Nanobody design against a DUF721 domain-containing protein

The target was a DUF721 domain-containing protein from Candidatus Moranbacteria bacterium RBG_13_45_13.

Target sequence: MKRIADLLNKKRNSRNSSDEIDEKTVESILFDFLGNEAGAVSRSDIKETKWKDYKFFIRASHPVVASEIWRRREKIMNGINERAGKEIIREIKVK

Starting nanobody, numbered sequentially along the chain: QVQLVESGGGLAKPGGSLRLSCVATGTEWSIFAMGWYRQAPGKDRELVAEIYNDGYKRYADSVKGRFTISRDDAKNAVYLQMSDLKSEDTAVYYCNILLVRDLEEHDEFREYWGQGTRVTVSS

The predicted pose of the binder on its target:
């Protein structure tokens, strides 16, 4: 097994593996829920995300976006965990 | 305890006007958003209008140009001026308030609903 292949696998695994979902995948699931449930929320409406200790922190660009995320937080969390195949998020926090 | 006191509902004729009021008491938290939702018989509850702490307002398409939302932060009150009322505006109107408290890494939110006030527009 080659060292370069190991590095690529580590990078890919840290981003998109079945056991380690990266923040971009979580963000994509977020947009699916917001787009389908709350109208046209774009990627530019999310300024920052952070995944720490089973908590997913979202900083919204606008009060409307913050309220929509907060009101749908359980659906978003369940969708992320379902996609991941396990509980990786227990709380969604919004600012 | 947070309490929402709603008033201003009732009967109106088509083309008429009503002014809904909702006053929030019993909290030291800041008000992030205040607004009104409505539910007609056999339908899901839907947003009517909402006003945010930065002054931004949003309206359902069906009420744009006819309804105006405003807030009075000194009284923790939200008002919905309803003009050019139509029979399809008949519903129970619920005051909704989203409270916020700033924390270091995120905000804390709490949501409260009024008991509802009936608006009937009869031809």
């Amino acid at each position: 097994m080659k060292r370069i292949a190991d590095l690529l696998n580590k990078k890919r695994n840290s981003r998109n593996s079945s056991d380690e979902i990266d923040e971009k995948t979580v963000e994509s699931i977020l947009f699916d829920f917001l787009g389908n449930e709350a109208g046209a929320v774009s990627r530019s409406d999310i300024k920052e995300t952070k995944w720490k200790d089973y908590k997913f922190f979202i900083r919204a660009s606008h009060p409307v976006v913050a309220s929509e995320i907060w009101r749908r937080r359980e659906k978003i969390m369940n969708g992320i965990n379902e996609r991941a195949g396990k509980e990786i998020i227990r709380e969604i926090k919004v600012k | 305890q947070v309490q929402l006191v709603e008033s201003g509902g009732g009967l109106a004729k088509p083309g008429g006007s009503l002014r809904l009021s909702c006053v929030a008491t019993g909290t030291e938290w800041s008000i992030f958003a205040m607004g009104w939702y409505r539910q007609a018989p056999g339908k899901d509850r839907e947003l009517v209008a909402e006003i945010y702490n930065d002054g931004y307002k949003r309206y359902a398409d069906s009420v744009k140009g006819r309804f105006t939302i405003s807030r009075d932060d000194a009284k923790n009150a939200v008002y919905l001026q309803m003009s050019d009322l139509k029979s399809e505006d008949t519903a129970v109107y619920y005051c909704n308030i989203l409270l916020v408290r700033d924390l270091e890494e995120h905000d804390e939110f709490r949501e409260y609903w009024g008991q509802g006030t009936r608006v009937t527009v009869s031809s």

All structures and effects on binding described here were computed, and none has been tested by experiment.

The first candidate was E111H, in the binder's CDR3. Glu111 lay against target Trp70 and formed a salt bridge with target Arg71. Our model suggested that E111H severely hindered recognition of the target. The candidate could not be placed with confidence, so its contacts were unknown. Histidine lacks the negative charge that paired with Arg71, which probably explained the loss. The starting design remained the running best.

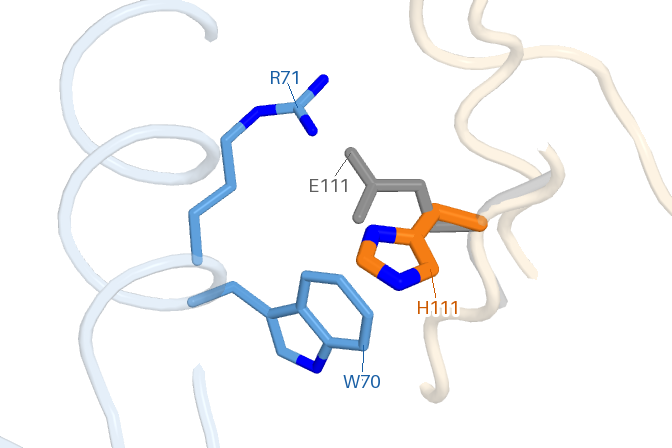
E111H near target Trp70 and Arg71, with the old side chain in gray, the new one in orange and target residues in blue. Here and below, any dashes link polar atoms that lie close in one sampled model; the text goes by what most predictions agree on, which may be fewer bonds.

R58W changed CDR2, where Arg58 touched target Val64 and paired with target Glu68, but also sat near the like charge of target Arg71. With R58W, the predicted association seemed to hold. Trp58 made no consistent contact, and binder Tyr52 lost its hydrogen bond to target Ser67. Relief from charge repulsion may have offset these losses, or the position may simply have mattered little. The edit was not kept.

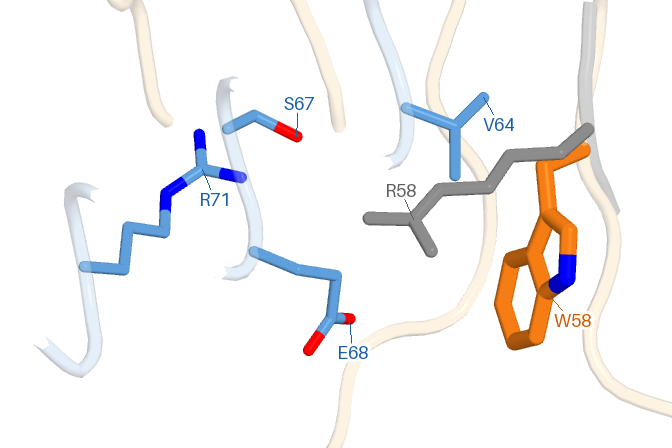
R58W with target Val64, Ser67, Glu68 and Arg71.

R110G removed a CDR3 side chain that only grazed target Trp70. Predicted affinity was about level with the running best. Gly110 had no lasting contact with the target, so the arginine had apparently contributed little, despite lying between two interface residues. The running best was unchanged.

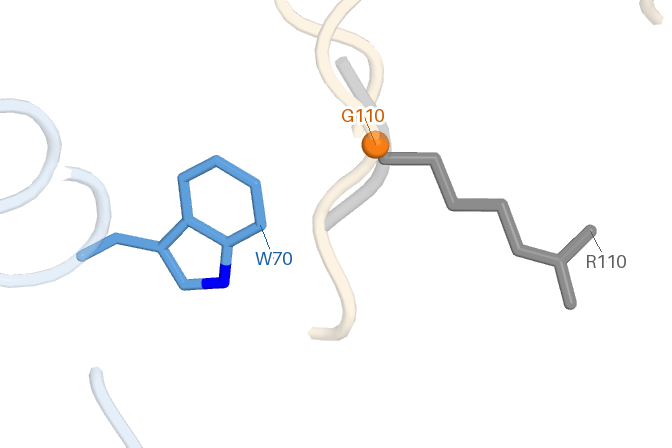
R110G beside target Trp70.

Y52N replaced a CDR2 tyrosine that rested on target Pro63 and Val64 and hydrogen-bonded to target Ser67. The model indicated that affinity would fall if the binder carried Y52N. Asn52 just brushed Val64, although binder Phe32 gained contact with Ser67. The small, polar asparagine probably could not cover this nonpolar stretch of helix as the ring had. Tyr52 was retained.

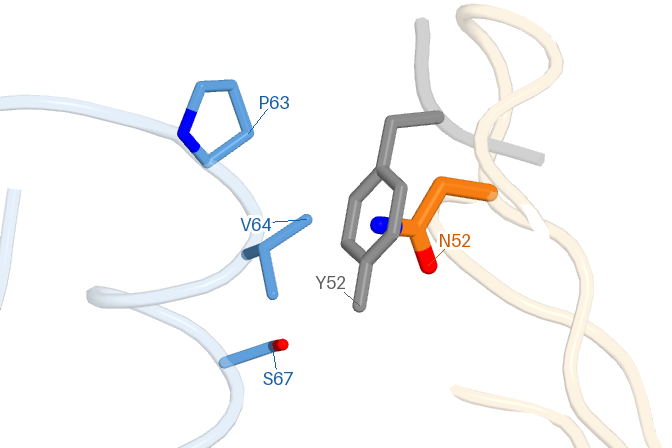
Y52N with target Pro63, Val64 and Ser67.

L98F altered the CDR3 leucine that sat against target Ser67 and Trp70. As a variant of the running best, L98F was predicted to be a much weaker binder. No reliable binding arrangement emerged. Both side chains are hydrophobic, so shape was the likelier problem: a rigid ring may not have fitted the space between the binder and the target helix. Leu98 stayed.

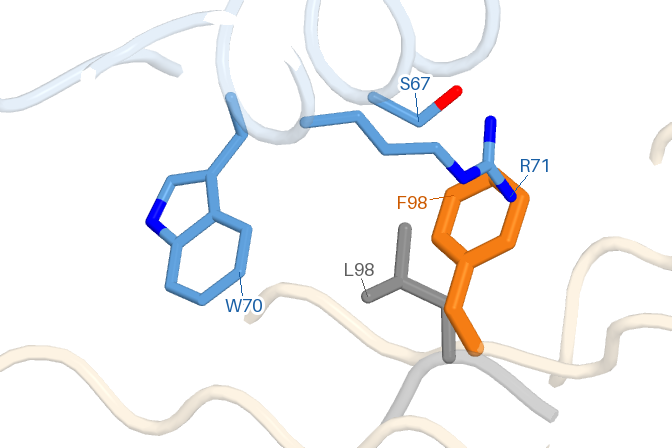
L98F with target Ser67, Trp70 and Arg71.

F32I was an edit in CDR1, where Phe32 contacted target Pro63. Our model suggested that it hindered recognition. Ile32 still reached Pro63, but other contacts shifted. Binder Tyr52 left Pro63 and leaned on target Ser67, while binder Glu50 came near the like charge of target Glu68. In CDR3, Leu103 lost its backbone hydrogen bond to target Lys95 and His106 lost contact with target Lys93, although Glu105 gained a salt bridge to Lys95. The aromatic ring may have helped seat the whole binder, and it was retained.

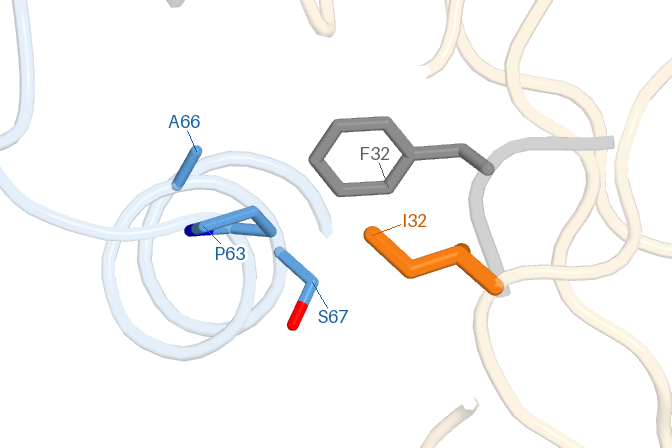
F32I with target Pro63, Ala66 and Ser67.

E104G removed a CDR3 glutamate that made only glancing contact with target Lys95. With E104G, the modelled association seemed to improve. The backbone of Gly104 formed a hydrogen bond to Lys95, while the one from binder Leu103 disappeared. Glycine can adopt backbone angles that are difficult for other residues, and this may have let the loop settle more comfortably against the target strand. This candidate became the running best.

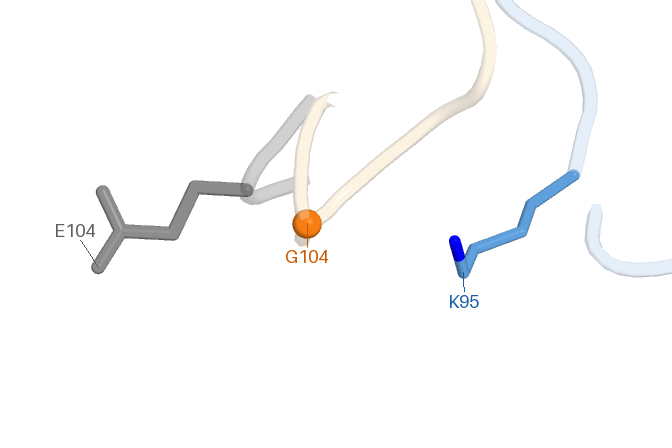
E104G beside target Lys95.

L98Y, made on the design that now carried Gly104, replaced the leucine lying against target Ser67 and Trp70. The result was a large loss of predicted affinity. As with phenylalanine, the model found no dependable placement for the binder. Two aromatic residues giving the same result supported the inference that this site had too little room for a ring. The edit was dropped.

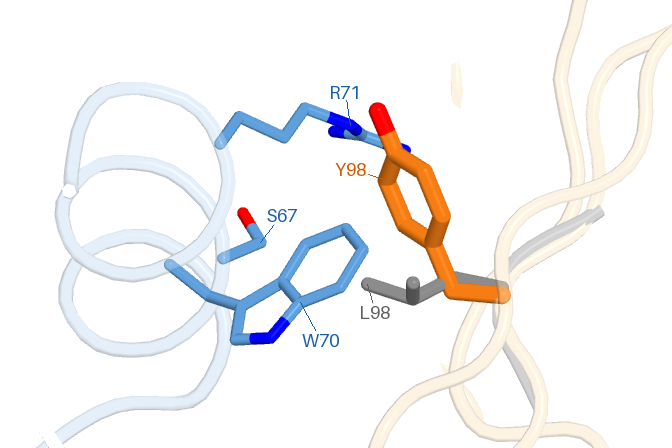
L98Y laid onto the earlier design's pose, with target Ser67, Trp70 and Arg71.

D102W changed a CDR3 aspartate that formed a salt bridge with target Lys95 in the running best. Affinity was expected to fall with this edit. Trp102 hardly reached Lys95. Binder Asp107 also lost its salt bridge to that lysine, and binder Glu105 came away from target Phe57. A bulky, neutral ring could not replace the charge pairing and probably disturbed the rest of the loop. Asp102 was kept.

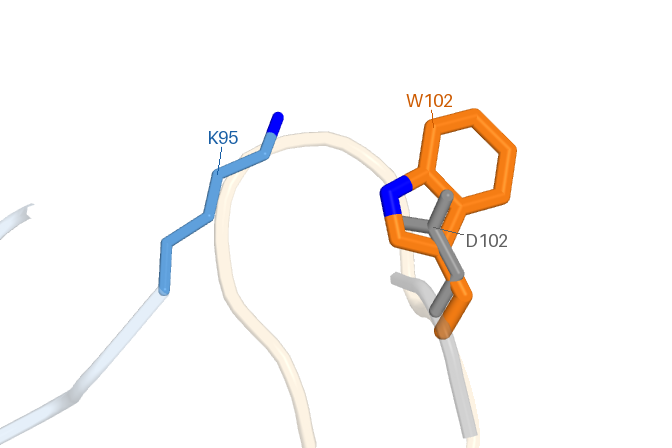
D102W beside target Lys95.

G104Y put a side chain back at the CDR3 position whose backbone hydrogen-bonded to target Lys95. As a variant of the running best, it was modelled as a far weaker binder. Tyr104 held no consistent contact. Binder Asp102 lost its salt bridge to Lys95, and binder Glu105 lost both its salt bridge to target Lys50 and its contact with target Phe57. With glycine ahead of glutamate and tyrosine well behind, this turn of the loop appeared to favor a small, flexible residue. Gly104 stayed.

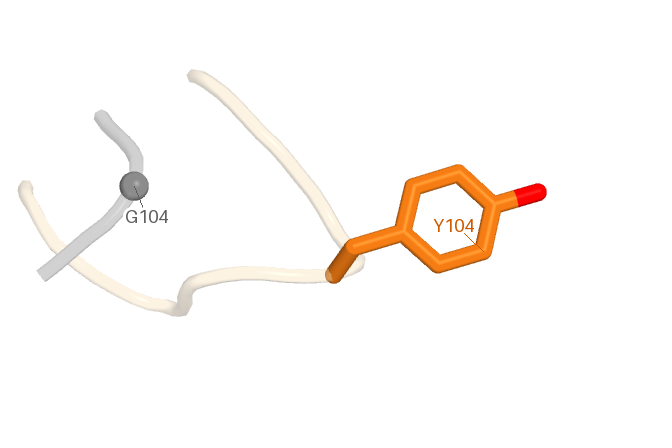
G104Y, with the old binder laid onto the new pose and no target residue near enough to be drawn.

L98F was then tried in the Gly104 background, again replacing the leucine that touched target Ser67 and Trp70. Our model suggested that it greatly hindered recognition. Once more the binder's position was too uncertain to assign contacts. The glycine further along CDR3 had evidently done nothing to make room for a ring here, and the running best was unchanged.

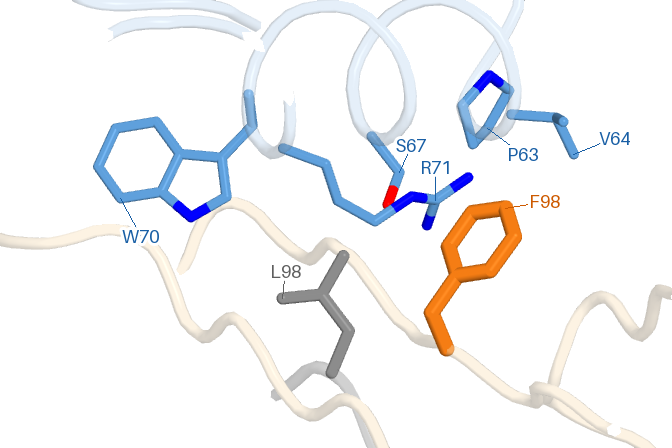
L98F with target Pro63, Val64, Ser67, Trp70 and Arg71.

R58K exchanged one positive residue for another in CDR2, where Arg58 touched target Val64, paired with target Glu68 and lay near target Arg71. With R58K, the computed association seemed to hold. Lys58 kept only the salt bridge to Glu68, and binder Tyr52 lost its hydrogen bond to target Ser67. Since tryptophan had fared about as well without that salt bridge, the pairing probably added little overall. Arg58 remained.

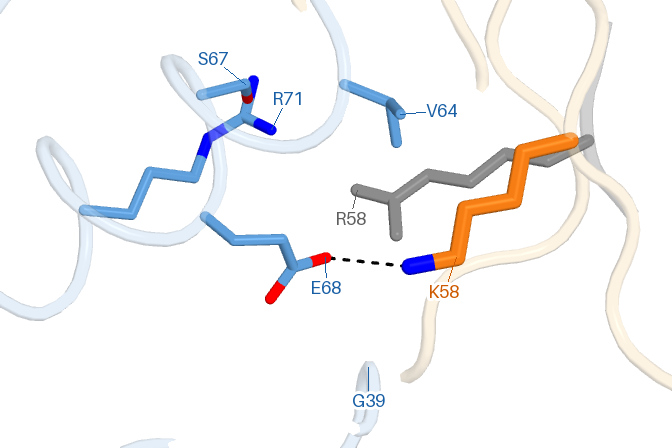
R58K with target Gly39, Val64, Ser67, Glu68 and Arg71.

H106Q replaced a CDR3 histidine that lay against target Phe57 and Lys93 in the running best. Predicted affinity declined. Gln106 still touched Lys93 and added a hydrogen bond to it, but neither it nor binder Glu105 contacted Phe57 any longer. The histidine ring's fit against the aromatic Phe57 may have been worth more than an exposed hydrogen bond, which has to compete with water. The edit was not adopted.

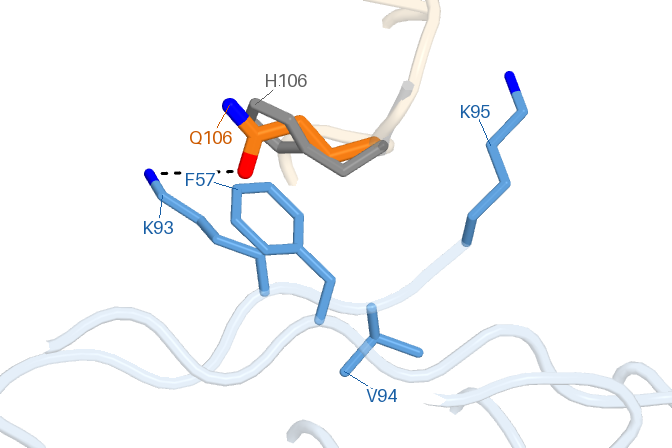
H106Q with target Phe57, Lys93, Val94 and Lys95.

F109D changed the CDR3 phenylalanine that nestled against target Trp70 and Val94. The model indicated that affinity would fall steeply if the binder carried F109D, and it gave no trustworthy structure for the complex. The edit removed a large hydrophobic ring and put a charge against a nonpolar patch spanning helix and strand. Either effect could have been costly, and Phe109 was retained.

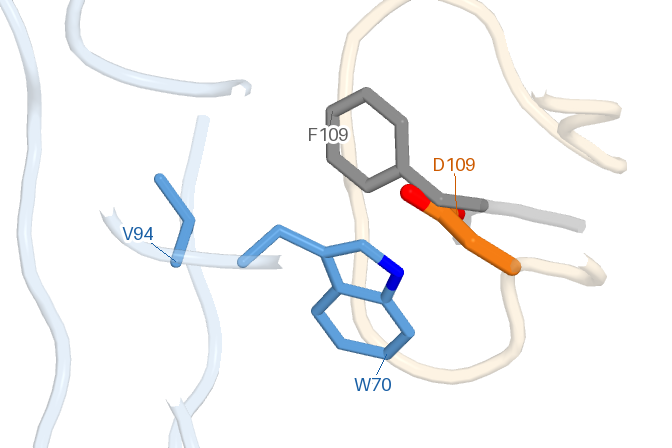
F109D with target Trp70 and Val94.

D107E lengthened a CDR3 side chain by one carbon. Asp107 made a backbone-to-backbone hydrogen bond with target Val94, and both touched target Lys95 and formed a salt bridge with it. As a variant of the running best, D107E was predicted to be a weaker binder. Glu107 preserved the backbone bond and the contact with Lys95, but not the salt bridge. The extra length probably misplaced the charge without adding any compensating contact. The edit was set aside.

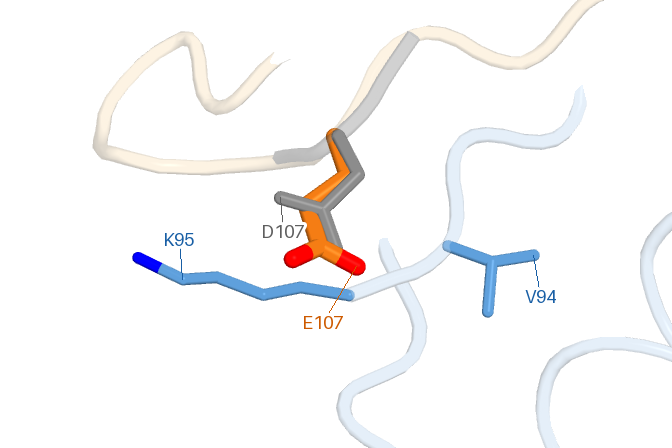
D107E with target Val94 and Lys95.

R58V put a short, nonpolar residue in place of the CDR2 arginine that touched target Val64, paired with target Glu68 and neighbored target Arg71. Our model suggested that it had little effect on recognition. Val58 only skimmed Val64, while binder Tyr52 gained contact with target Ser67. Aromatic, positive and small hydrophobic replacements had now all fared alike, pointing to a tolerant position. The running best kept Arg58.

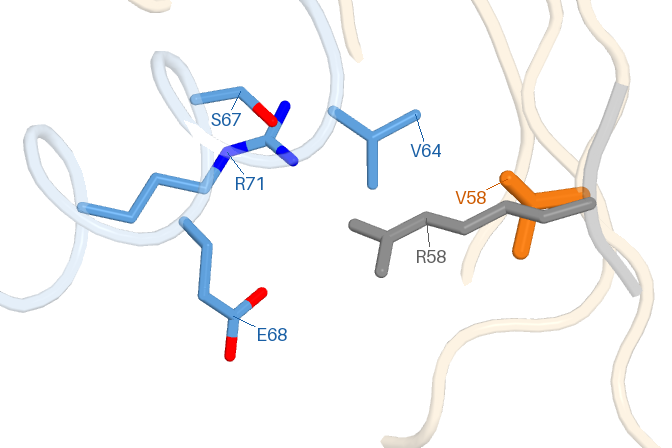
R58V with target Val64, Ser67, Glu68 and Arg71.

Y52I replaced the CDR2 tyrosine that covered target Pro63 and Val64 and hydrogen-bonded to target Ser67. With Y52I, the predicted association seemed to deteriorate sharply. Ile52 reached only Val64. Binder Phe32 shifted from target Ala66 to Ser67, binder Asp54 lost Pro63, and binder Glu105 lost target Phe57. Taken with the asparagine result, this suggested that the site needed the breadth of the ring, and that hydrophobicity alone was not enough. The contacts did not clearly explain why isoleucine cost more than asparagine. Tyr52 stayed.

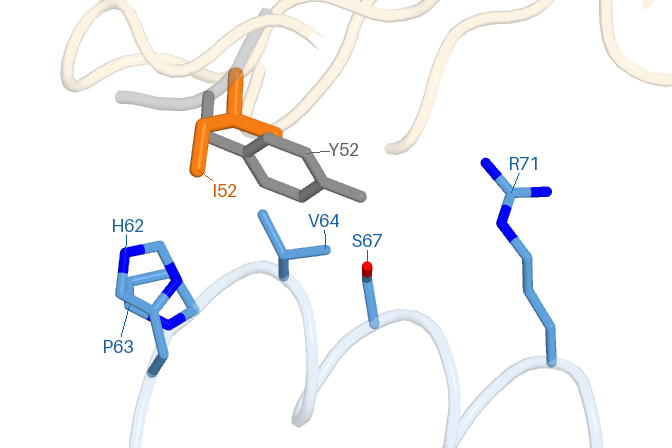
Y52I with target His62, Pro63, Val64, Ser67 and Arg71.

D107Y replaced the CDR3 aspartate that bonded through its backbone to target Val94 and paired with target Lys95. The outcome was a gain in predicted affinity. Tyr107 gave up the salt bridge but kept the backbone bond and the contact with Lys95, and it also reached target Pro63 and Ala66. Binder Phe32 exchanged Ala66 for target Val64 and Ser67, binder Phe109 gained Ala66, and binder Tyr52 lost Pro63 and its hydrogen bond to Ser67. Unlike glutamate, the ring probably more than repaid the lost charge pairing by spanning the nonpolar surface between strand and helix. This candidate became the running best.

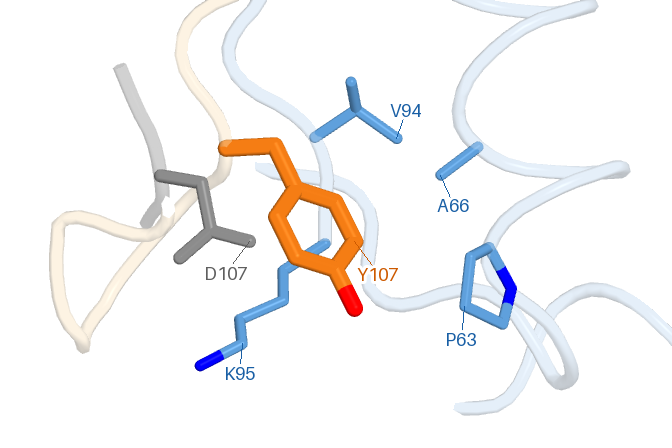
D107Y with target Pro63, Ala66, Val94 and Lys95.

The best design overall carried E104G and D107Y. It was predicted to bind far better than the starting nanobody, although its modelled interface was only moderately confident.

Final sequence: QVQLVESGGGLAKPGGSLRLSCVATGTEWSIFAMGWYRQAPGKDRELVAEIYNDGYKRYADSVKGRFTISRDDAKNAVYLQMSDLKSEDTAVYYCNILLVRDLGEHYEFREYWGQGTRVTVSS

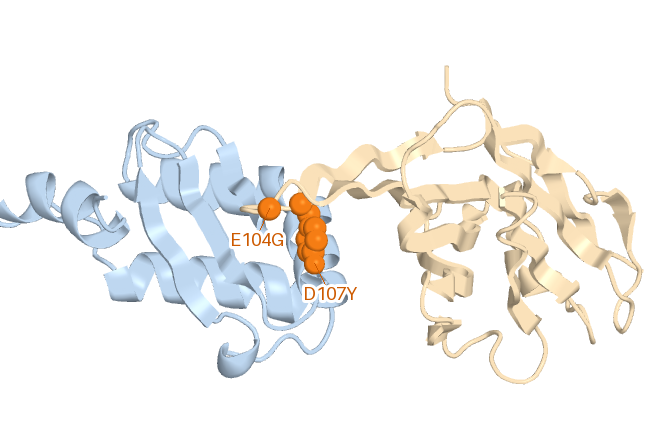
The whole final complex, with the target in pale blue, the binder in pale orange and side chains that differ from the start as orange spheres.

For this target, the predictions favored a binder that covered the helical surface from Pro63 to Arg71 and ran CDR3 along the strand from Lys93 to Lys95. On the binder, that meant aromatic rings at Phe32 and Tyr52 near target Pro63 and Val64, Phe109 against target Trp70 and Val94, and the more compact Leu98 beside Trp70. Tyr107 linked the two surfaces while keeping its backbone bond to Val94. Acidic residues were favored at binder Glu111, facing target Arg71, and at binder Asp102, facing target Lys95. Binder Glu50 and Asn96 also engaged Arg71 but were never varied. Within CDR3, glycine was preferred at 104 and histidine over glutamine at 106, while binder positions 58 and 110 tolerated the changes tried.

The predictions argued most strongly against an aromatic ring at binder position 98 or 104, a negative charge in place of Phe109, isoleucine at 52 and histidine in place of Glu111. To a lesser degree, they disfavored isoleucine at 32, asparagine at 52, tryptophan at 102 and glutamate at 107.